Interviewer: What is the target?

Designer: A TetR-like C-terminal domain-containing protein from Actinomycetes, possibly just one domain of it. The site is mostly helical, with hydrophobic side chains bordered by charged ones.

Interviewer: The target sequence is: MTETMLASQKGAGEPYRRKLEAVVRAYVGFSLENAALLDLMCSVKKDAQASAALLEAGRRWSELIEGLMLEGQRRGEVREGPLEWIGVPVFATLHGFADLAATGMIPPEAAERGLDEAIAFILRGCAPDAQA

The starting design, a 94-residue minibinder, is: SEQRERVKEEIDRKARRLLKRWRKASERGDEAAAERLAERFARFMSIKSELFPDSDSEDGVDNVDKFAENKKLRDDFLAALFEEFDDYVDGGLA

The predicted pose of the binder on its target:
């Protein structure tokens, strides 16, 4: 097996990239389909117990993303380092995009292209240093 | 008022989608899937009943405003949303 063929298999790290894309699209789709329900949940964030419940909801989401990113690290597609810190810009980007789409700041005809750009941004931002 | 109508519409849409999926699972004989879908449908209908009491109660508007103070309702609501989110993720990863 030549190094070129091994690089092709490594470059076909499609399972990580494909899974991350699918999860991101699911997150955005879920947020748009449930915008009013999620807005209702956010109306209670001044309540300390409601804040704890929202943090627990976020924990399940975080576990999913961190699991994918750990797989990406094992495949050399995500840079080395603590996943909770590598993940912070990922969650910020997804939350910001979903909010812009739900409020109409990103019009529906631009949403698919914008989501593609957000996914590409996340993949580049998590990738190992290009100088390596 | 507009927020109340949007919440009701979103719950109704989810219930209709769950009922359609239940019908398809039942038609293919997938009893485990049908049972899970029926339980999720019932949970959304229970939440709707808590948020929007019977229409003969013209004071039903207050229950949406009381959502912030009802921990059990919030916890049930969150659990229902997690189950919906899991479906989005599983469908996308399939």

How do they meet?

Designer: Mainly through binder helices 1 and 4, with help from helix 3. All structures and outcomes here are computed from predicted interfaces, not measured. Each step is compared with the parent sequence, the best design so far.

Interviewer: Begin with Leu93Phe. This helix 4 leucine rests against the target's Lys19 and Val23.

Designer: It is predicted to be harmless, with no gain either. The ring touches target Ala22 instead, and binder Val89 loses target Leu64. This edge seems to tolerate rearrangement. The parent sequence stays.

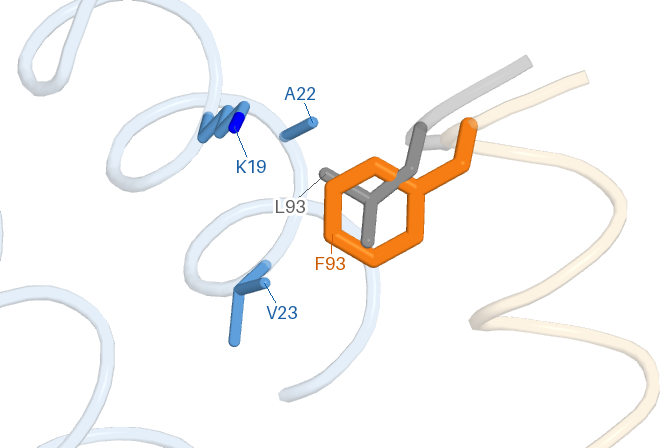
Leu93Phe near target Lys19, Ala22 and Val23, with the old side chain gray, the new one orange and target residues blue. These views use one predicted model apiece and draw its polar contacts as dashes; the discussion ignores those that don't recur across predictions.

Interviewer: What about Leu81Asn, where helix 4 meets target Phe30 and Leu37?

Designer: That ranks far worse, and the binder has no reliable placement. Asparagine is close to leucine in size, but its amide needs hydrogen-bond partners, which those hydrophobic side chains cannot supply. That probably explains the loss.

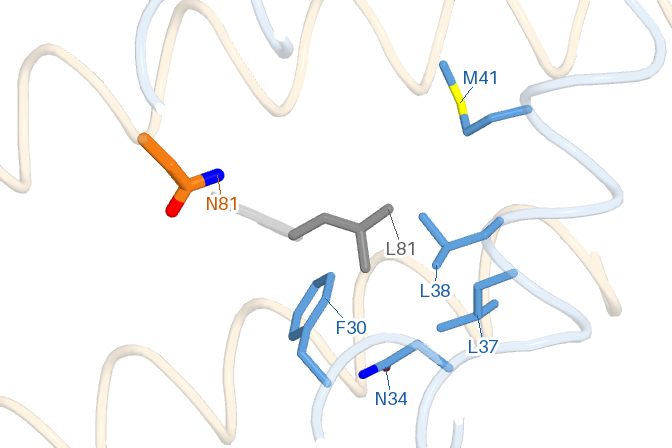
Leu81Asn, overlaid on the earlier design's pose, with target Phe30, Leu37 and Met41.

Interviewer: Take Phe67Ser with Leu78Ile. Phe67, in helix 3, covers target Leu40, Met41 and Val44; Leu78, in helix 4, touches Met41, Ala53 and Ala57.

Designer: The pair is predicted to be harmful, and the binding mode becomes uncertain. Serine gives up a broad hydrophobic surface, while isoleucine branches closer to the backbone than leucine. Either could disturb the packing around Met41.

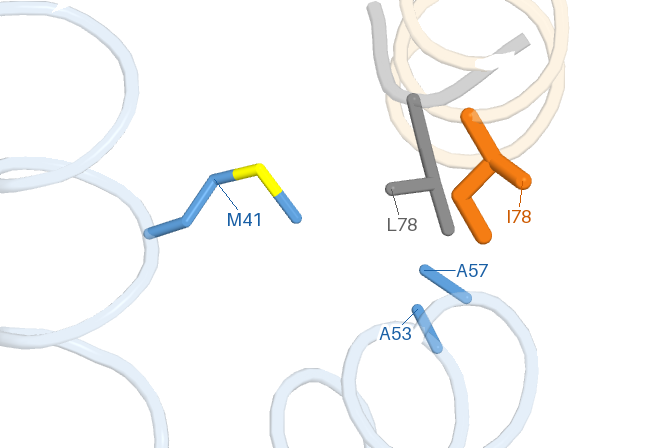
Leu78Ile beside target Met41, Ala53 and Ala57.

Interviewer: And Glu10Ile with Phe77Lys? Glu10, in helix 1, lies against target Asn34, Ala36 and Leu37, hydrogen-bonding to the backbone of the latter two. Phe77, in helix 4, contacts Leu37 and Met41.

Designer: A large predicted loss, with no trustworthy model of the complex. Isoleucine's side chain cannot accept hydrogen bonds, and lysine brings charge to a hydrophobic patch. Both are plausible causes.

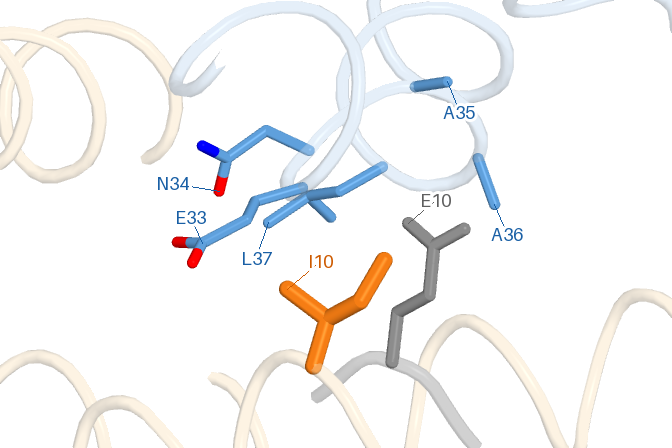
Glu10Ile near target Asn34, Ala36 and Leu37.

Interviewer: How does Val7Phe fare? This helix 1 valine sits against target Ala36 and Leu40.

Designer: The variant is predicted to bind more weakly, and its position on the target is unclear. Both residues are hydrophobic, so size is the likely problem: the ring may not fit where valine does.

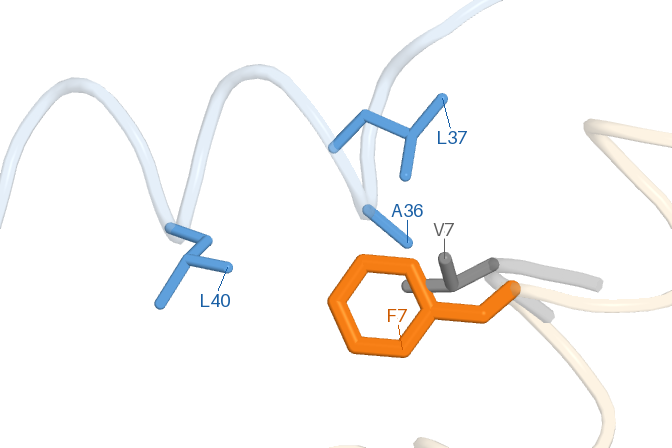
Val7Phe with target Ala36, Leu37 and Leu40.

Interviewer: Consider Glu84Pro and Tyr88Glu, both in helix 4. Glu84 only grazes target Phe30, while Tyr88 lies across Ala26, Gly29, Phe30 and Glu33.

Designer: Together they rank far worse, leaving no dependable pose. Proline tends to break helices, and glutamate replaces a flat ring with a negative charge near target Glu33. Either might be enough.

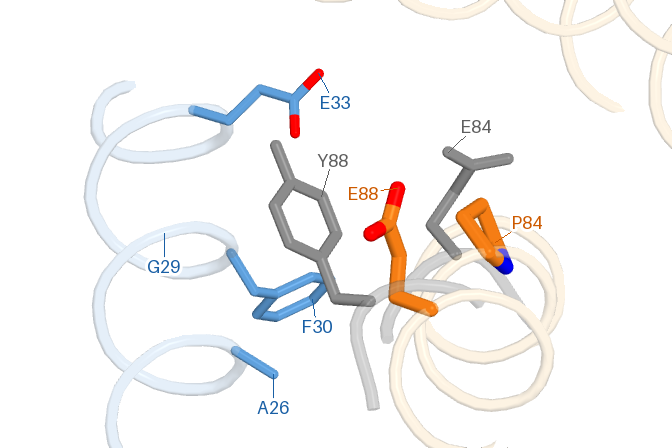
Tyr88Glu and Glu84Pro with target Ala26, Gly29, Phe30 and Glu33.

Interviewer: What of Glu10Gln with Glu84Arg? Those are the glutamates that bond to the target backbone and brush Phe30, respectively.

Designer: They are predicted to be very harmful, and the docking is unresolved. Glutamine keeps the shape but loses the charge, which could weaken bonds to backbone NH groups. The charge reversal at 84 might also be responsible. The starting design remains the parent sequence.

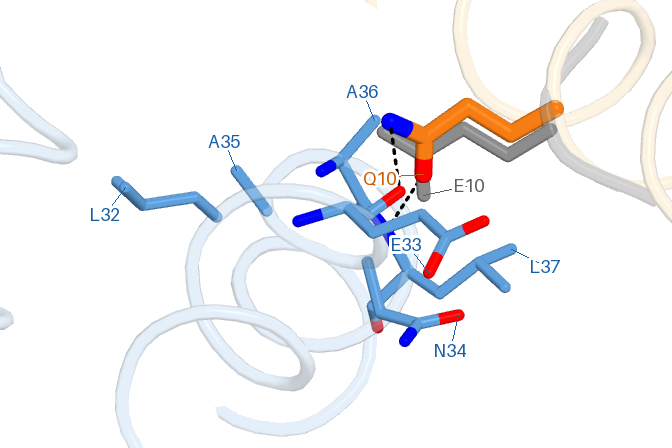
Glu10Gln alongside target residues Leu32 through Leu37.

Interviewer: Now Phe77Val, at the ring touching target Leu37 and Met41.

Designer: That is a large predicted gain, and it becomes the parent sequence. Valine keeps both contacts. Elsewhere, binder Leu81 reaches target Leu38, Glu84 meets Asn34, and Lys14 hydrogen-bonds to the backbone of Glu33. A smaller hydrophobic side chain probably lets the neighboring residues settle closer.

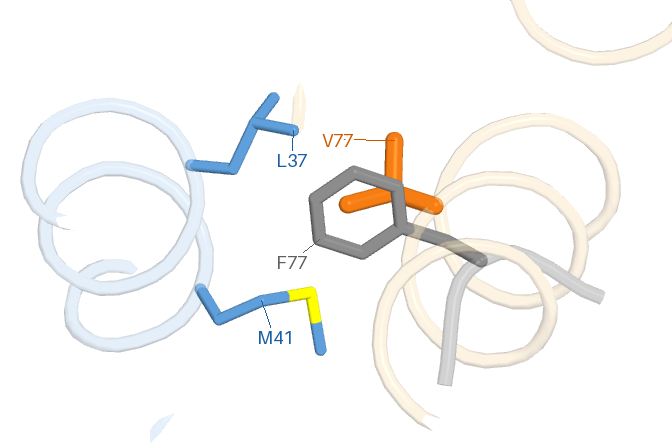
Phe77Val against target Leu37 and Met41.

Interviewer: Then Glu84Leu with Phe85Val. Glu84 now contacts target Phe30 and Asn34, and its neighbor Phe85 touches Phe30, Arg60, Trp61 and Leu64.

Designer: This ranks worse. Leu84 loses Asn34, and Val85 no longer reaches Leu64. Binder Tyr88 gains target Trp61 but loses its hydrogen bond to the Gly29 backbone, while binder Leu81 and Phe82 lose Leu38 and Arg60, respectively. Valine may be too short here, or the glutamate may be missed. Neither mutation is kept.

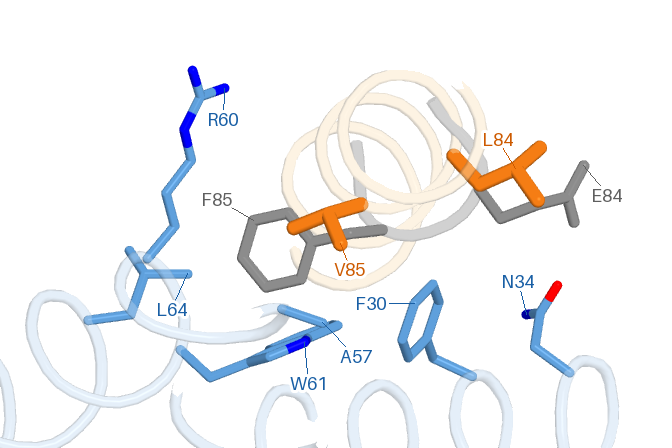
Phe85Val and Glu84Leu with target Phe30, Asn34, Arg60, Trp61 and Leu64.

Interviewer: How about Lys24Glu and Phe82Leu? Lys24, in helix 1, has no lasting contact with the target; Phe82, in helix 4, lies on Glu56, Ala57 and Arg60.

Designer: The ranking is essentially unchanged, so the parent sequence stands. Glu24 also stays clear of the target, and Leu82 retains only Ala57. The ring's extra reach appears dispensable.

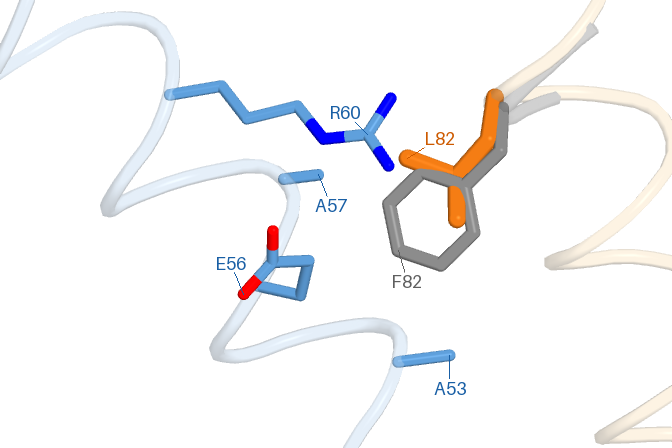
Phe82Leu near target Glu56, Ala57 and Arg60.

Interviewer: Take Arg74Tyr with Tyr88Phe. Arg74, in helix 4, touches target Val44 and Ala50 and forms a salt bridge with Asp47. Tyr88 has its packing and that bond to Gly29.

Designer: The combination is predicted to be harmless, but isn't carried forward. Tyr74 contacts target Met41, Val44 and Ala53, perhaps making up for the salt bridge. Phe88 keeps the packing without the hydrogen bond, and binder Arg13 loses its bonds to target Glu33.

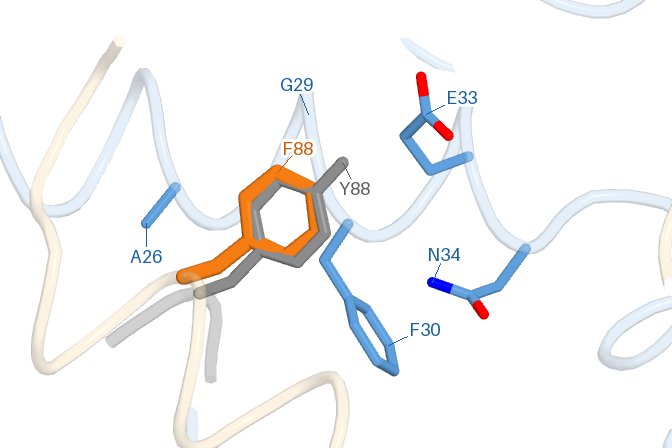
Tyr88Phe over target Ala26, Gly29, Phe30 and Glu33.

Interviewer: What if Tyr88Phe comes with Arg13Lys? Arg13, in helix 1, forms a salt bridge with target Glu33 and a hydrogen bond to its backbone.

Designer: That ranks about level, and the parent sequence holds. Lys13 hardly reaches Glu33, while Phe88 again preserves the packing. Together, these steps suggest that the ring at 88 matters more than its hydroxyl, and that Arg13's bonds are expendable.

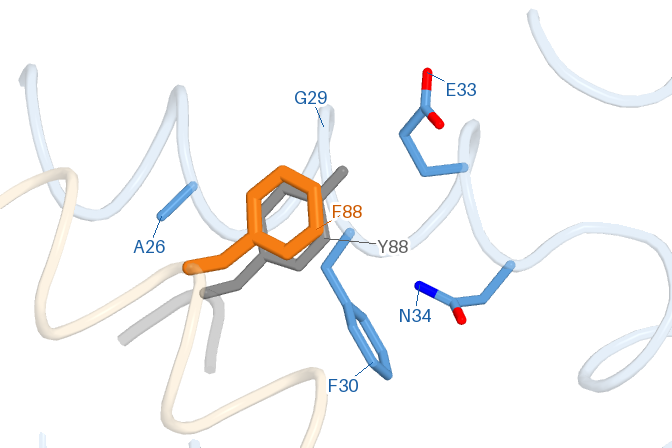
Tyr88Phe, from the variant with Arg13Lys, beside target Gly29, Phe30 and Glu33.

Interviewer: Consider Gln3Arg and Phe85Leu. Gln3, in helix 1, now just skims target Asp39 and Leu40. Phe85 sits against Phe30, Arg60, Trp61 and Leu64.

Designer: This variant is predicted to bind more tightly and becomes the parent sequence. Arg3 forms a salt bridge with Asp39. Leu85 trades Leu64 for Ala57 and keeps the rest, though binder Glu84 loses target Phe30. The charge pairing may help, and leucine may fit better than the ring or the shorter valine, but the credit cannot be divided.

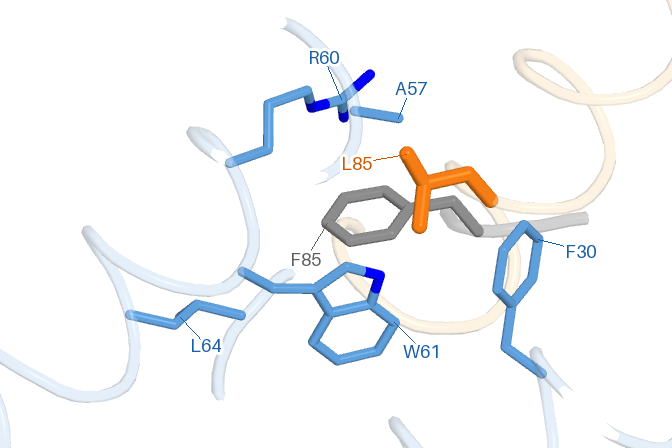
Phe85Leu among target Phe30, Ala57, Arg60, Trp61 and Leu64.

Interviewer: And Phe44Tyr with Gly92Ala? The binder's Phe44, in helix 2, touches target Leu37; Gly92, in helix 4, makes no consistent contact.

Designer: They are predicted to be helpful, and both join the parent sequence. Ala92 nestles against target Ala22 and Val23, while Tyr44 only brushes Asn34 and Leu37. Binder Glu84 regains target Phe30, and Lys14 shifts its packing from Asn34 to Glu33. Alanine's methyl group plausibly fills a gap and steadies the helix, although tyrosine could contribute too.

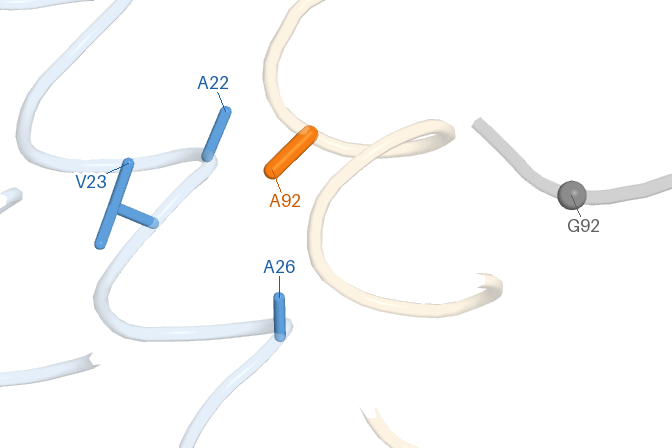
Gly92Ala with target Ala22, Val23 and Ala26, the old binder overlaid on the new pose.

Interviewer: What about Leu51Ile and Asp90Ile? Leu51, in helix 2, has a glancing contact with target Leu40, and Asp90, in helix 4, has no stable partner on the target.

Designer: There is no real predicted gain or loss, and neither is kept. Neither isoleucine holds a contact with the target, which probably explains it. Binder Arg74 gains a hydrogen bond to target Gln49, and Lys14 returns to Asn34, without evident benefit.

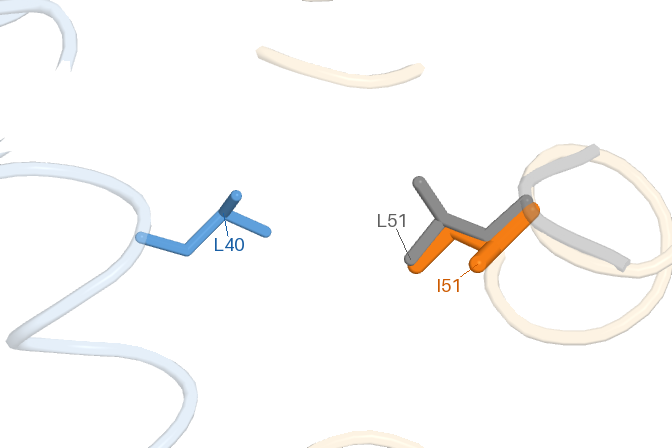
Leu51Ile near target Leu40.

Interviewer: Then Arg3His with Asp86Ser. Arg3 forms a salt bridge with target Asp39, and Asp86, in helix 4, forms one with Arg60.

Designer: That ranks worse. Both replacements only graze those partners, and binder Lys14 again moves from target Glu33 to Asn34. Histidine is shorter and mostly neutral, and serine is uncharged, so the lost bridges are the likely cause, in unknown proportions.

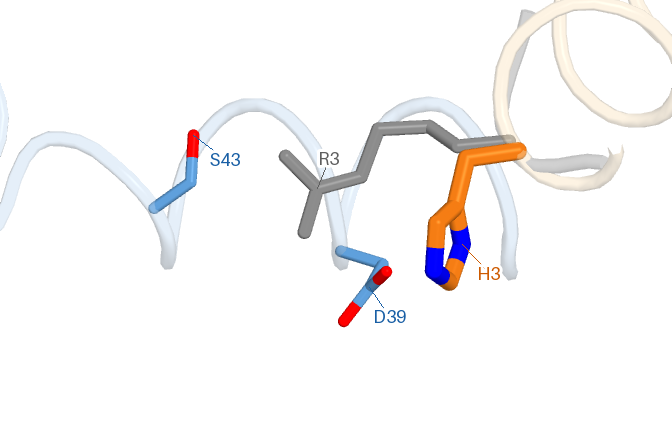
Arg3His near target Asp39 and Ser43.

Interviewer: Which design is best overall?

Designer: The one carrying Gln3Arg, Phe44Tyr, Phe77Val, Phe85Leu and Gly92Ala. It ranks far better than the start, with a confidently predicted interface.

Its sequence is: SERRERVKEEIDRKARRLLKRWRKASERGDEAAAERLAERFARYMSIKSELFPDSDSEDGVDNVDKFAENKKLRDDVLAALFEELDDYVDGALA

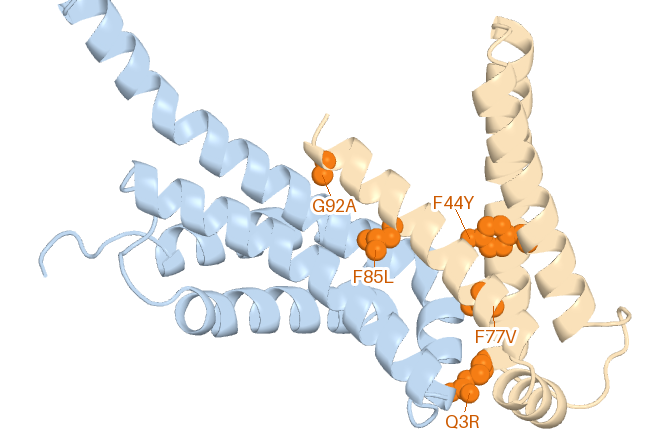
The final complex, with the target pale blue, the binder pale orange and side chains that differ from the start as orange spheres.

Interviewer: So what does this target want from a binder?

Designer: The predictions favor hydrophobic side chains of the appropriate size along helix 4. The clearest evidence is for valine rather than phenylalanine at binder position 77, against target Leu37 and Met41, and leucine at 81 beside it. Valine at 7 suits target Ala36 and Leu40.

Paired mutations give softer support for binder Phe67 and Leu78 around target Met41, Leu85 against Phe30 and Trp61, an aromatic ring at 88 over Gly29, and Ala92 by Ala22 and Val23. Among charged residues, the predictions favor keeping binder Glu10 against the target backbone, Glu84 by Asn34, Arg3 opposite Asp39 and Asp86 opposite Arg60. Binder positions 13, 74, 82 and 93 look more forgiving.

They argue against bulky rings at 7 and 77, polar or charged groups in the hydrophobic center, proline within helix 4, and giving up the salt bridges at 3 and 86 together.